Researcher: How does a binder grip a sheet where acidic side chains lie beside small greasy patches? It must cover the hydrophobic surface without burying unpaired charges. That is the problem this DUF317 domain-containing protein from Micromonosporaceae poses for a nanobody.

Target: MYDVIEFLIRTRGGHEWPAIHRGRMPHVLTPAGWDCVGVSGCGCDYRLRCGDTEVSFSGEPVGWEVSFEGPMPKDVATRLVIAVAAQIEQETNQSIEWIQIDS

Starting nanobody: QVQLQESGGGLVQAGGSLRLSCAASGSTLSTYRVGWYRQAPGKQRELVAVILRTITYYADSVKGRFTISRDNAKNTVYLQMDSLRPEDTAVYYCNAKLPHRRDLNYWGQGTQVTVSS

Computed backbone of the complex, before any changes:
């Protein structure tokens, strides 16, 4: 069993959830150029499998809560979050930041 | 599982203050997203405030008046409510959700807050 690595992606100015329409989530939340595919799951808004790691996205008032369950190293997970945050910024035209959540 | 018990509600005059408490048993709240929601008669339940670790969020209607905080030693989350208005009258519910492990979602029984004009 792996420790869960968690991040928050939010608007820089308001510290809020950058809203993405449900139909747009696979496009915006799947990092382009990564070996990741969308998978079905429950308890979140969108889920990826990247190798043996599952990545879950949940839209909450505090922002997008992003969790990594699996063997992906923390530095790789961080690069994925940076890639997705950039795609969210492009989709929403808002300045976007990310934070790693203490485990 | 987690059991949540709200307390601190009551009757207060407009302009007054109350502090609500949400005490947990069965598991620690430290990794849970904990939120306060409220529901007035005939209305939908609405989010008031959220705390996730040290990160907080407030609904626009309560910003500057309400403060959410956590005391991990007491396994308790608080909602300090200042400058209360009649429109804050509602049943207030504590919610704890573990964001990404499972669809784990726990609610308390609620505590009534009544603000008289």
């Amino acid at each position: 069993m792996y420790d869960v690595i968690e991040f928050l992606i939010r608007t820089r100015g308001g510290h809020e959830w950058p809203a993405i329409h449900r139909g747009r989530m696979p496009h915006v939340l799947t990092p382009a150029g990564w070996d990741c595919v969308g998978v079905s799951g429950c308890g979140c808004d969108y889920r990826l499998r990247c190798g043996d790691t599952e990545v879950s996205f949940s839209g909450e008032p505090v922002g997008w809560e992003v969790s990594f369950e699996g063997p992906m190293p923390k530095d790789v997970a961080t690069r994925l979050v940076i890639a997705v945050a950039a795609q969210i910024e492009q989709e929403t035209n808002q300045s976007i930041e990310w934070i790693q959540i203490d485990s | 599982q987690v059991q949540l018990q709200e307390s601190g509600g009551g009757l207060v005059q407009a302009g007054g203050s109350l502090r609500l408490s949400c005490a947990a048993s069965g598991s620690t709240l430290s990794t849970y997203r904990v939120g306060w929601y409220r529901q007035a008669p005939g209305k939908q339940r609405e989010l008031v405030a959220v705390i996730l670790r040290t990160i907080t969020y407030y609904a626009d209607s309560v910003k500057g008046r309400f403060t959410i905080s956590r005391d991990n030693a007491k396994n308790t989350v608080y909602l300090q409510m200042d400058s209360l208005r009649p429109e804050d009258t509602a049943v207030y519910y504590c919610n704890a959700k573990l964001p990404h492990r499972r669809d784990l979602n726990y609610w308390g029984q609620g505590t009534q807050v009544t603000v008289s004009s």

Modeller: All structures and outcomes here are computed predictions, not measurements. Numbering runs sequentially along each chain, without an antibody scheme. Initially, the binder's CDR2 loop covers target L8, V62 and I101, while binder R33 in CDR1 and K97 in CDR3 pair with target E60.

Researcher: Does the variant with R53→P and I55→T hold the target more tightly?

Modeller: Seemingly not; its predicted grip loosens. In CDR2, R53 hydrogen-bonds to the target's D102 backbone, and I55 rests on target L8 and I99. The variant has no reliable placement, and neither swap can be blamed alone.

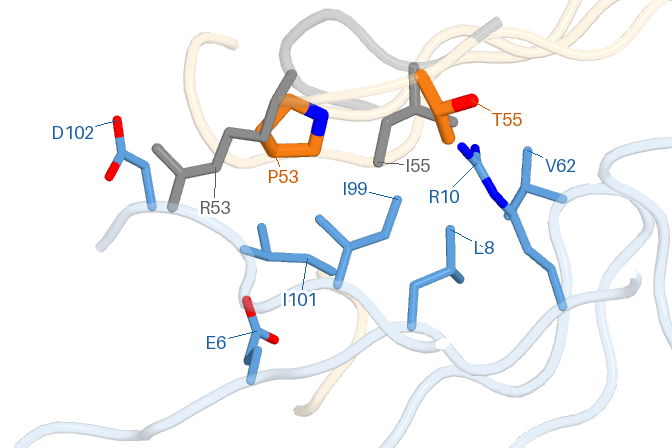
R53→P and I55→T overlaid on the earlier pose near target L8, I99 and D102, with old side chains gray, new ones orange and target residues blue. In every panel, a dashed line is a polar contact in that particular model; a bond that most other predictions lack is treated as absent in the text.

Researcher: Is P99→L, in CDR3, likely to strengthen binding?

Modeller: Yes, a large gain is predicted. Proline touches target E65; leucine also reaches target E60 and hydrogen-bonds through its backbone to target S58. Proline lacks a backbone NH and restricts the loop, so replacing it may allow a better fit, although binder K97 loses its salt bridge. This becomes the working design.

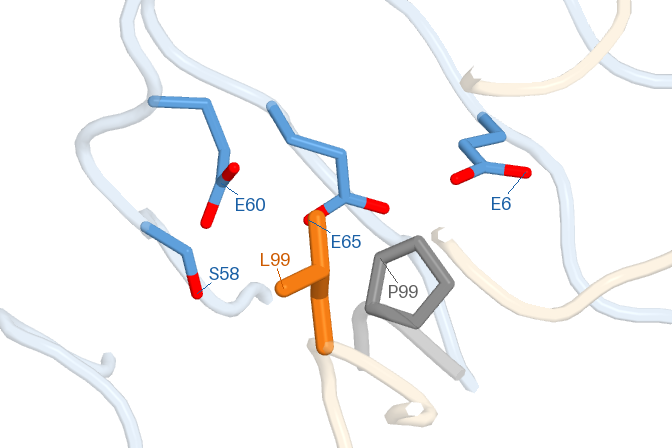
P99→L beside target S58, E60 and E65.

Researcher: Up, down, or flat: binding after V50→M and R53→V?

Modeller: Far down, in the prediction. In CDR2, V50 has no stable contact, whereas R53 now forms a salt bridge with target E6. Valine cannot supply that charge, a possible cause, but this candidate's contacts are too uncertain to read.

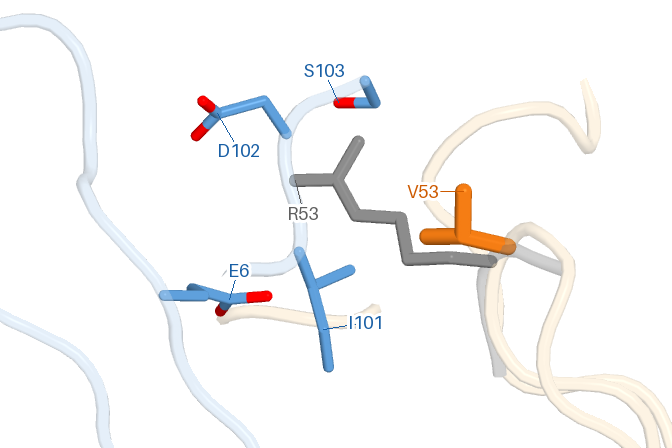
R53→V near target E6, I101 and D102.

Researcher: Is binding enhanced by Y57→M?

Modeller: No, predicted binding is greatly diminished. Both side chains lie against target P61 and V62, but a flat ring may suit this CDR2 position better than a flexible chain. Binder R102 also loses its contacts with target C44 and D45.

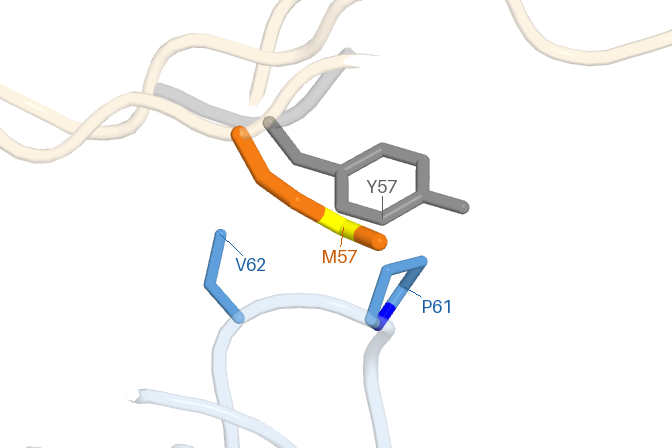
Y57→M beside target P61 and V62.

Researcher: Does the candidate with T56→W and H100→N hold on more tightly?

Modeller: Seemingly not; its modelled grip loosens. T56 in CDR2 grazes target V62, and tryptophan finds no lasting partner. In CDR3, asparagine trades histidine's contacts with target V4 and E69 for hydrogen bonds to target S56, S58, E65 and S67. Such bonds may not repay the cost of displacing water, though the swaps' effects cannot be separated.

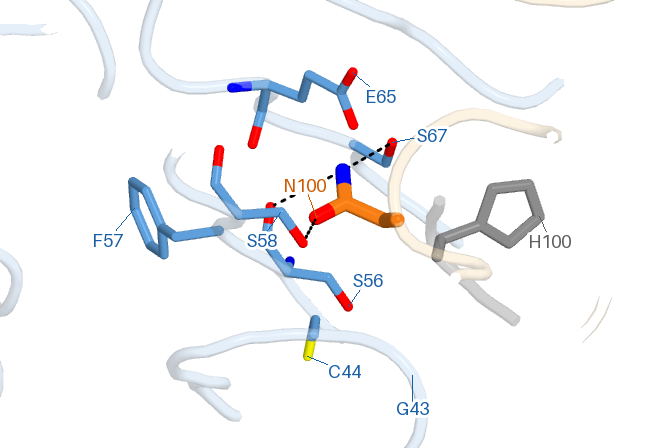
H100→N among target S56, S58, E65 and S67.

Researcher: Are L99→I and H100→S likely to strengthen binding?

Modeller: No, they are expected to weaken it severely. L99 lies against target E60 and E65, and H100 against target V4, S67 and E69. Isoleucine branches nearer the backbone and serine is small, which might unseat CDR3, but no dependable pose confirms this.

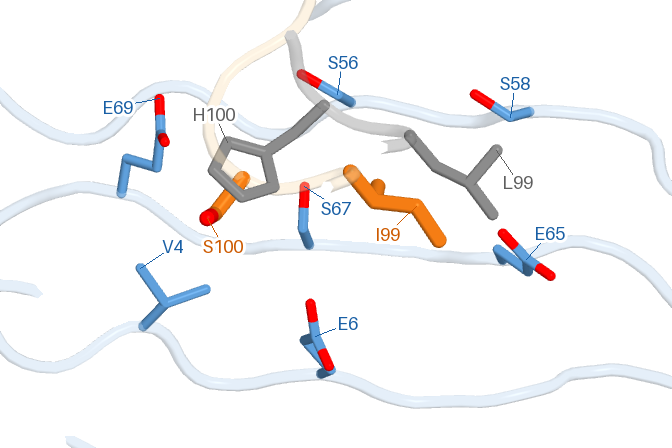
L99→I and H100→S near target V4, S58, E65 and E69.

Researcher: Up, down, or flat after Y57→A and R102→D?

Modeller: Down, as computed. Alanine still touches target P61 and V62, with less surface to offer. In CDR3, aspartate stays near target G43 but forfeits arginine's salt bridge to target D45. A negative charge plausibly suits that neighbour poorly.

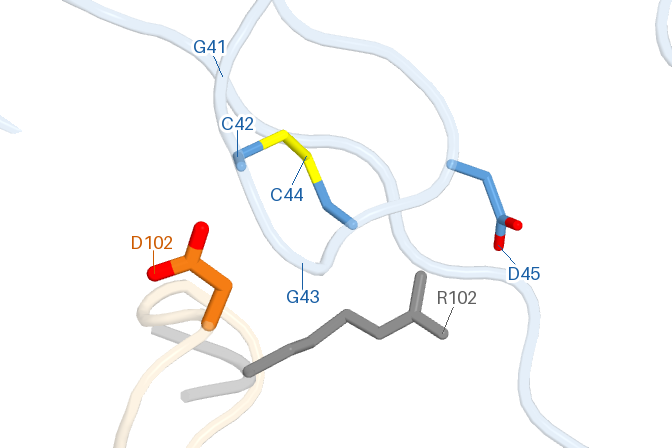
R102→D beside target C42, G43 and D45.

Researcher: Is binding enhanced by L52→T with Y57→H?

Modeller: No, it is predicted to fall sharply. L52 contacts target E65 and I101, and Y57 covers target P61 and V62. Smaller, more polar replacements may shield these patches poorly, though the model cannot settle on a placement.

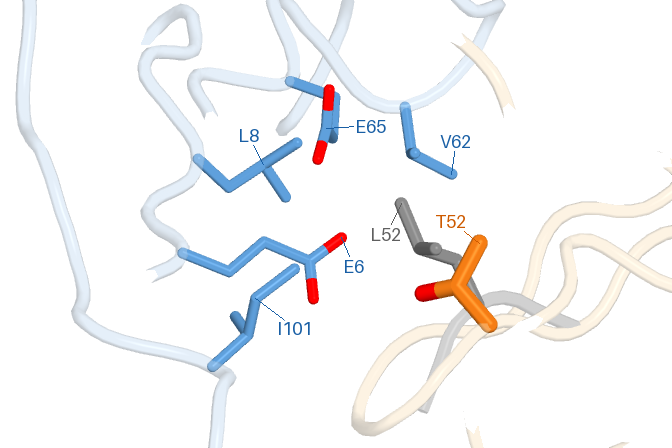
L52→T overlaid on the earlier pose near target E65 and I101.

Researcher: Do L52→G and R53→L give a tighter hold?

Modeller: Seemingly not; the predicted grip is far looser. Glycine removes the side chain lying on target E65 and I101, and leucine cannot pair with target E6 as arginine does. Either loss could matter; the new arrangement is unresolved.

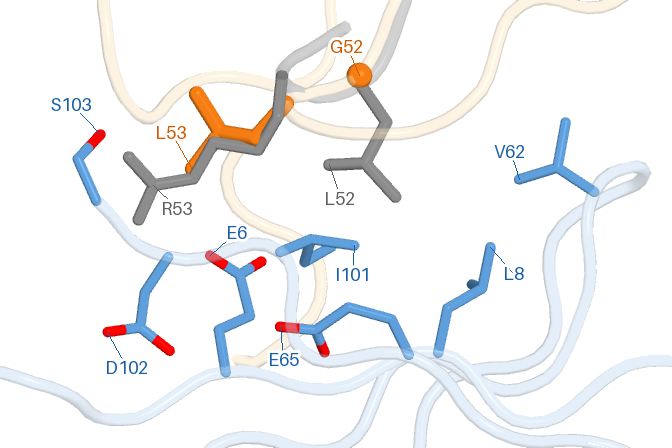
L52→G and R53→L overlaid on the earlier pose near target E6, E65 and I101.

Researcher: Is T56→I likely to strengthen binding?

Modeller: No, the prediction is weaker binding. Threonine and isoleucine both only brush target V62, so the contacts do not explain the result.

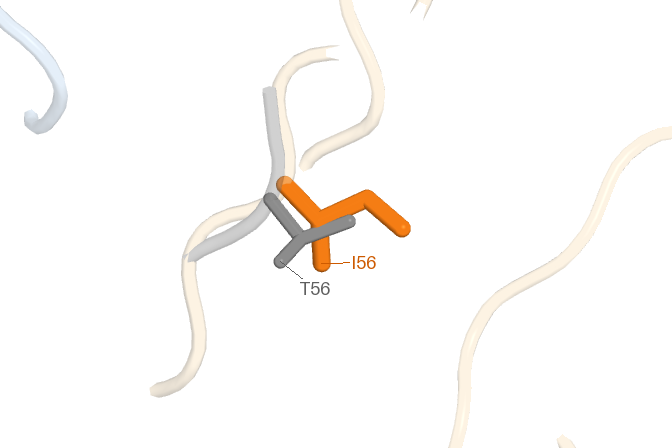
T56→I, with no target residue close enough to draw.

Researcher: Up, down, or flat after I55→L and L99→A?

Modeller: Steeply down, as modelled. I55 fits against target L8, V62 and I99, where leucine would present a different shape. Alanine shortens the side chain reaching target E60 and E65. Without a trustworthy pose, both explanations remain tentative.

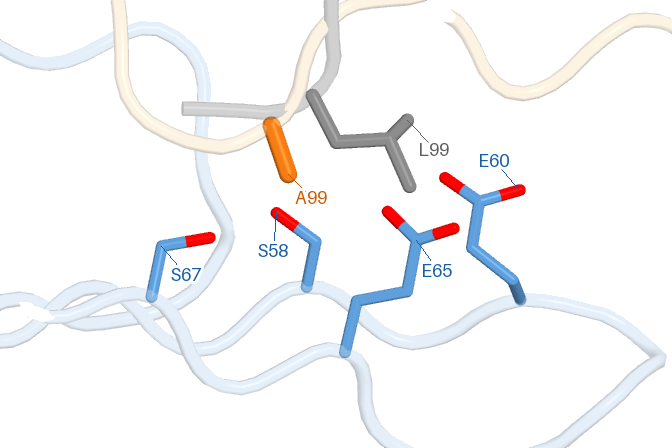
L99→A near target S58, E60 and E65.

Researcher: Is binding enhanced by Y57→W with H100→P?

Modeller: Yes, predicted binding is enhanced, and both swaps enter the working design. Tryptophan keeps tyrosine's contacts with target P61 and V62, using a broader ring system. Proline keeps target S67, adds S56, and exchanges histidine's backbone hydrogen bond to target R47 for one to C44. Better coverage or a stiffer CDR3 could be responsible.

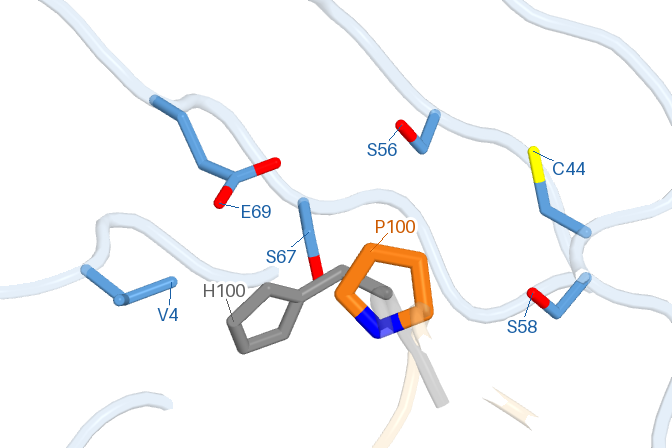
H100→P beside target C44, S56 and S67.

Researcher: Does the candidate with R33→G and R102→P hold on more tightly?

Modeller: Seemingly not; its computed grip loosens drastically. R33 pairs with target E60, and R102 with target D45 and E60. Glycine makes no sustained contact, and proline retains only target G43. Binder K97 picks up target E60, but apparently cannot make up for the arginines.

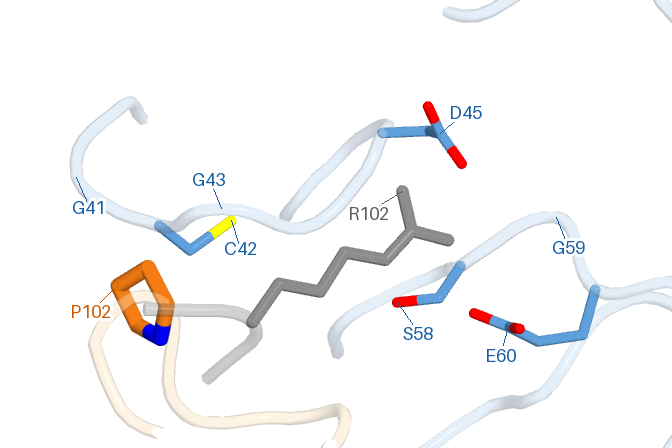
R102→P near target G43, D45 and E60.

Researcher: Are R53→I and L99→F likely to strengthen binding?

Modeller: No, a large loss is predicted. Isoleucine keeps target I101 but drops the salt bridge to target E6. Phenylalanine gives up leucine's contact with target E60 and touches target E6, E65, V66 and I101. Covering that E6 carboxylate while removing its partner may be costly.

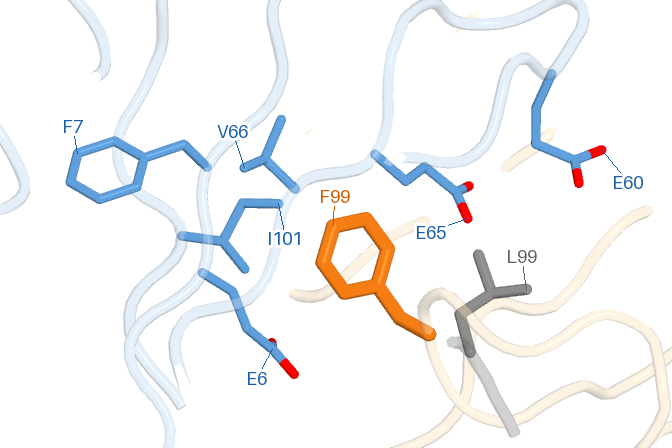
L99→F among target E6, E65, V66 and I101.

Researcher: Up, down, or flat after V50→M and K97→D?

Modeller: Up, by prediction, and the working design takes both. Valine only skims target P61, whereas the longer methionine reaches target E60 and V62, perhaps filling a gap. Neither lysine nor aspartate at binder position 97 holds a steady contact, though an indirect effect is possible. Binder L99 loses its packing. The earlier setback with V50→M may therefore owe more to R53→V.

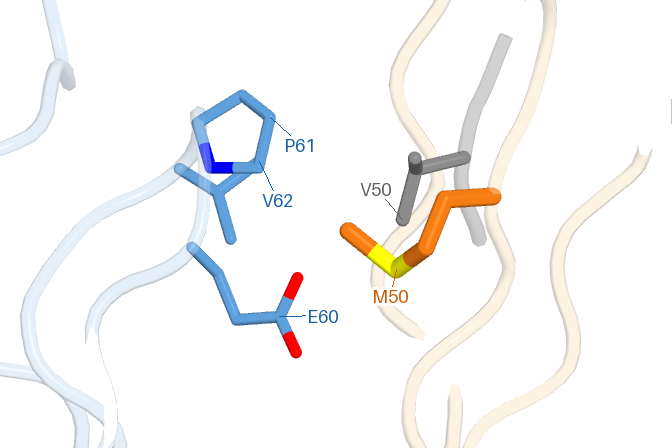
V50→M beside target E60, P61 and V62.

Researcher: Is binding enhanced by R53→K with P100→N?

Modeller: No, modelled binding is diminished. Lysine preserves the salt bridge to target E6. Asparagine replaces proline's packing against target V4 and E69 with hydrogen bonds to target R47 and E69, while binder R101 loses its links to target G43 and E54. A rearranged CDR3 may contribute, but lysine could too.

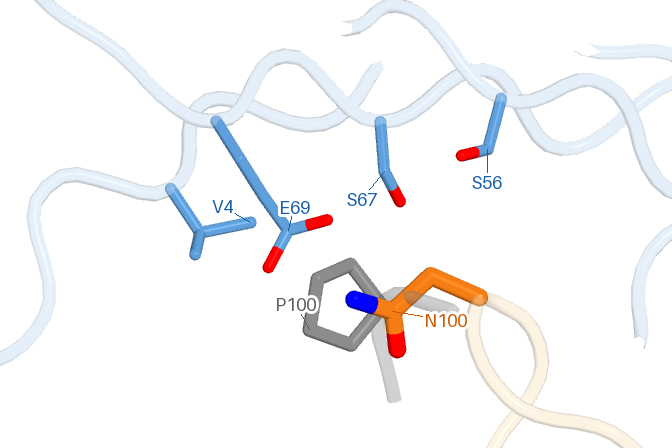
P100→N near target V4, S67 and E69.

Researcher: Do R53→S and I55→T give a tighter hold?

Modeller: Seemingly not; the predicted grip is much looser, and the pose moves. Serine loses target E6 and scarcely reaches I101. Threonine keeps target L8 and V62 but loses I101. CDR2 may be missing both a charge anchor and hydrophobic cover.

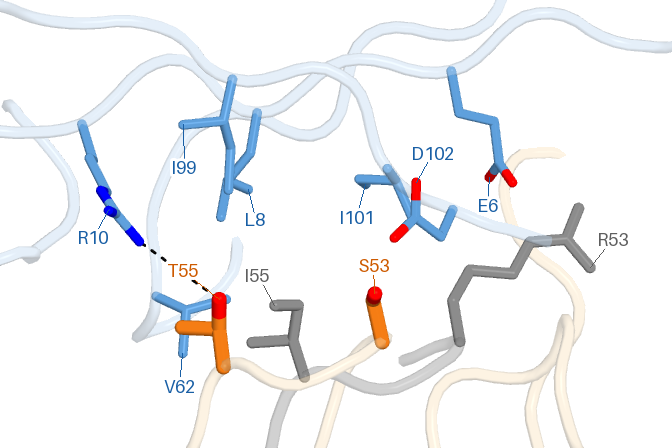
R53→S and I55→T near target E6, L8, V62 and I101.

Researcher: Which design comes out best overall?

Modeller: The one carrying V50→M, Y57→W, K97→D, P99→L and H100→P. It is predicted to bind far better than the start, with a confidently modelled interface.

Final nanobody: QVQLQESGGGLVQAGGSLRLSCAASGSTLSTYRVGWYRQAPGKQRELVAMILRTITWYADSVKGRFTISRDNAKNTVYLQMDSLRPEDTAVYYCNADLLPRRDLNYWGQGTQVTVSS

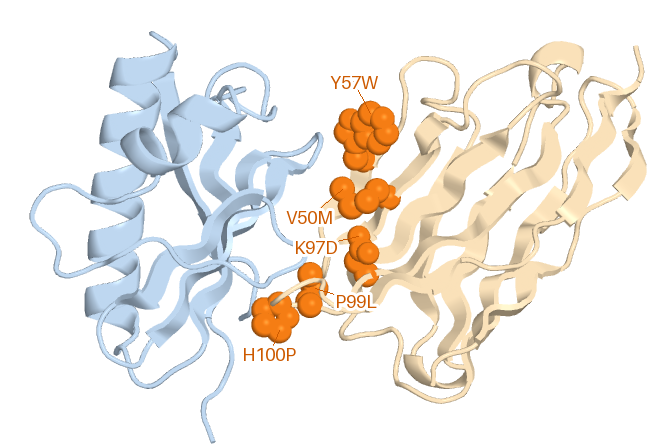
The final complex, with the target pale blue, the binder pale orange and side chains that differ from the start as orange spheres.

Researcher: What does this target want from a binder?

Modeller: The predictions favor hydrophobic cover bordered by positive charge. Binder M50, L52 and I55 together cover target L8, V62 and I101, while a large aromatic at binder position 57 lies on target P61 and V62. The binder's arginines meet the target's acids: R33 pairs with E60, R53 with E6, R101 with E54, and R102 with E60 and E65. In CDR3, leucine is favored at 99 and, alongside W57, proline at 100.

They disfavor removing the arginines at 33, 53 and 102, shrinking the CDR2 hydrophobic side chains, making T56 greasier, or placing small polar residues at 100. Most of these preferences come from paired swaps, so they are less certain than the isolated results at binder positions 56, 57 and 99.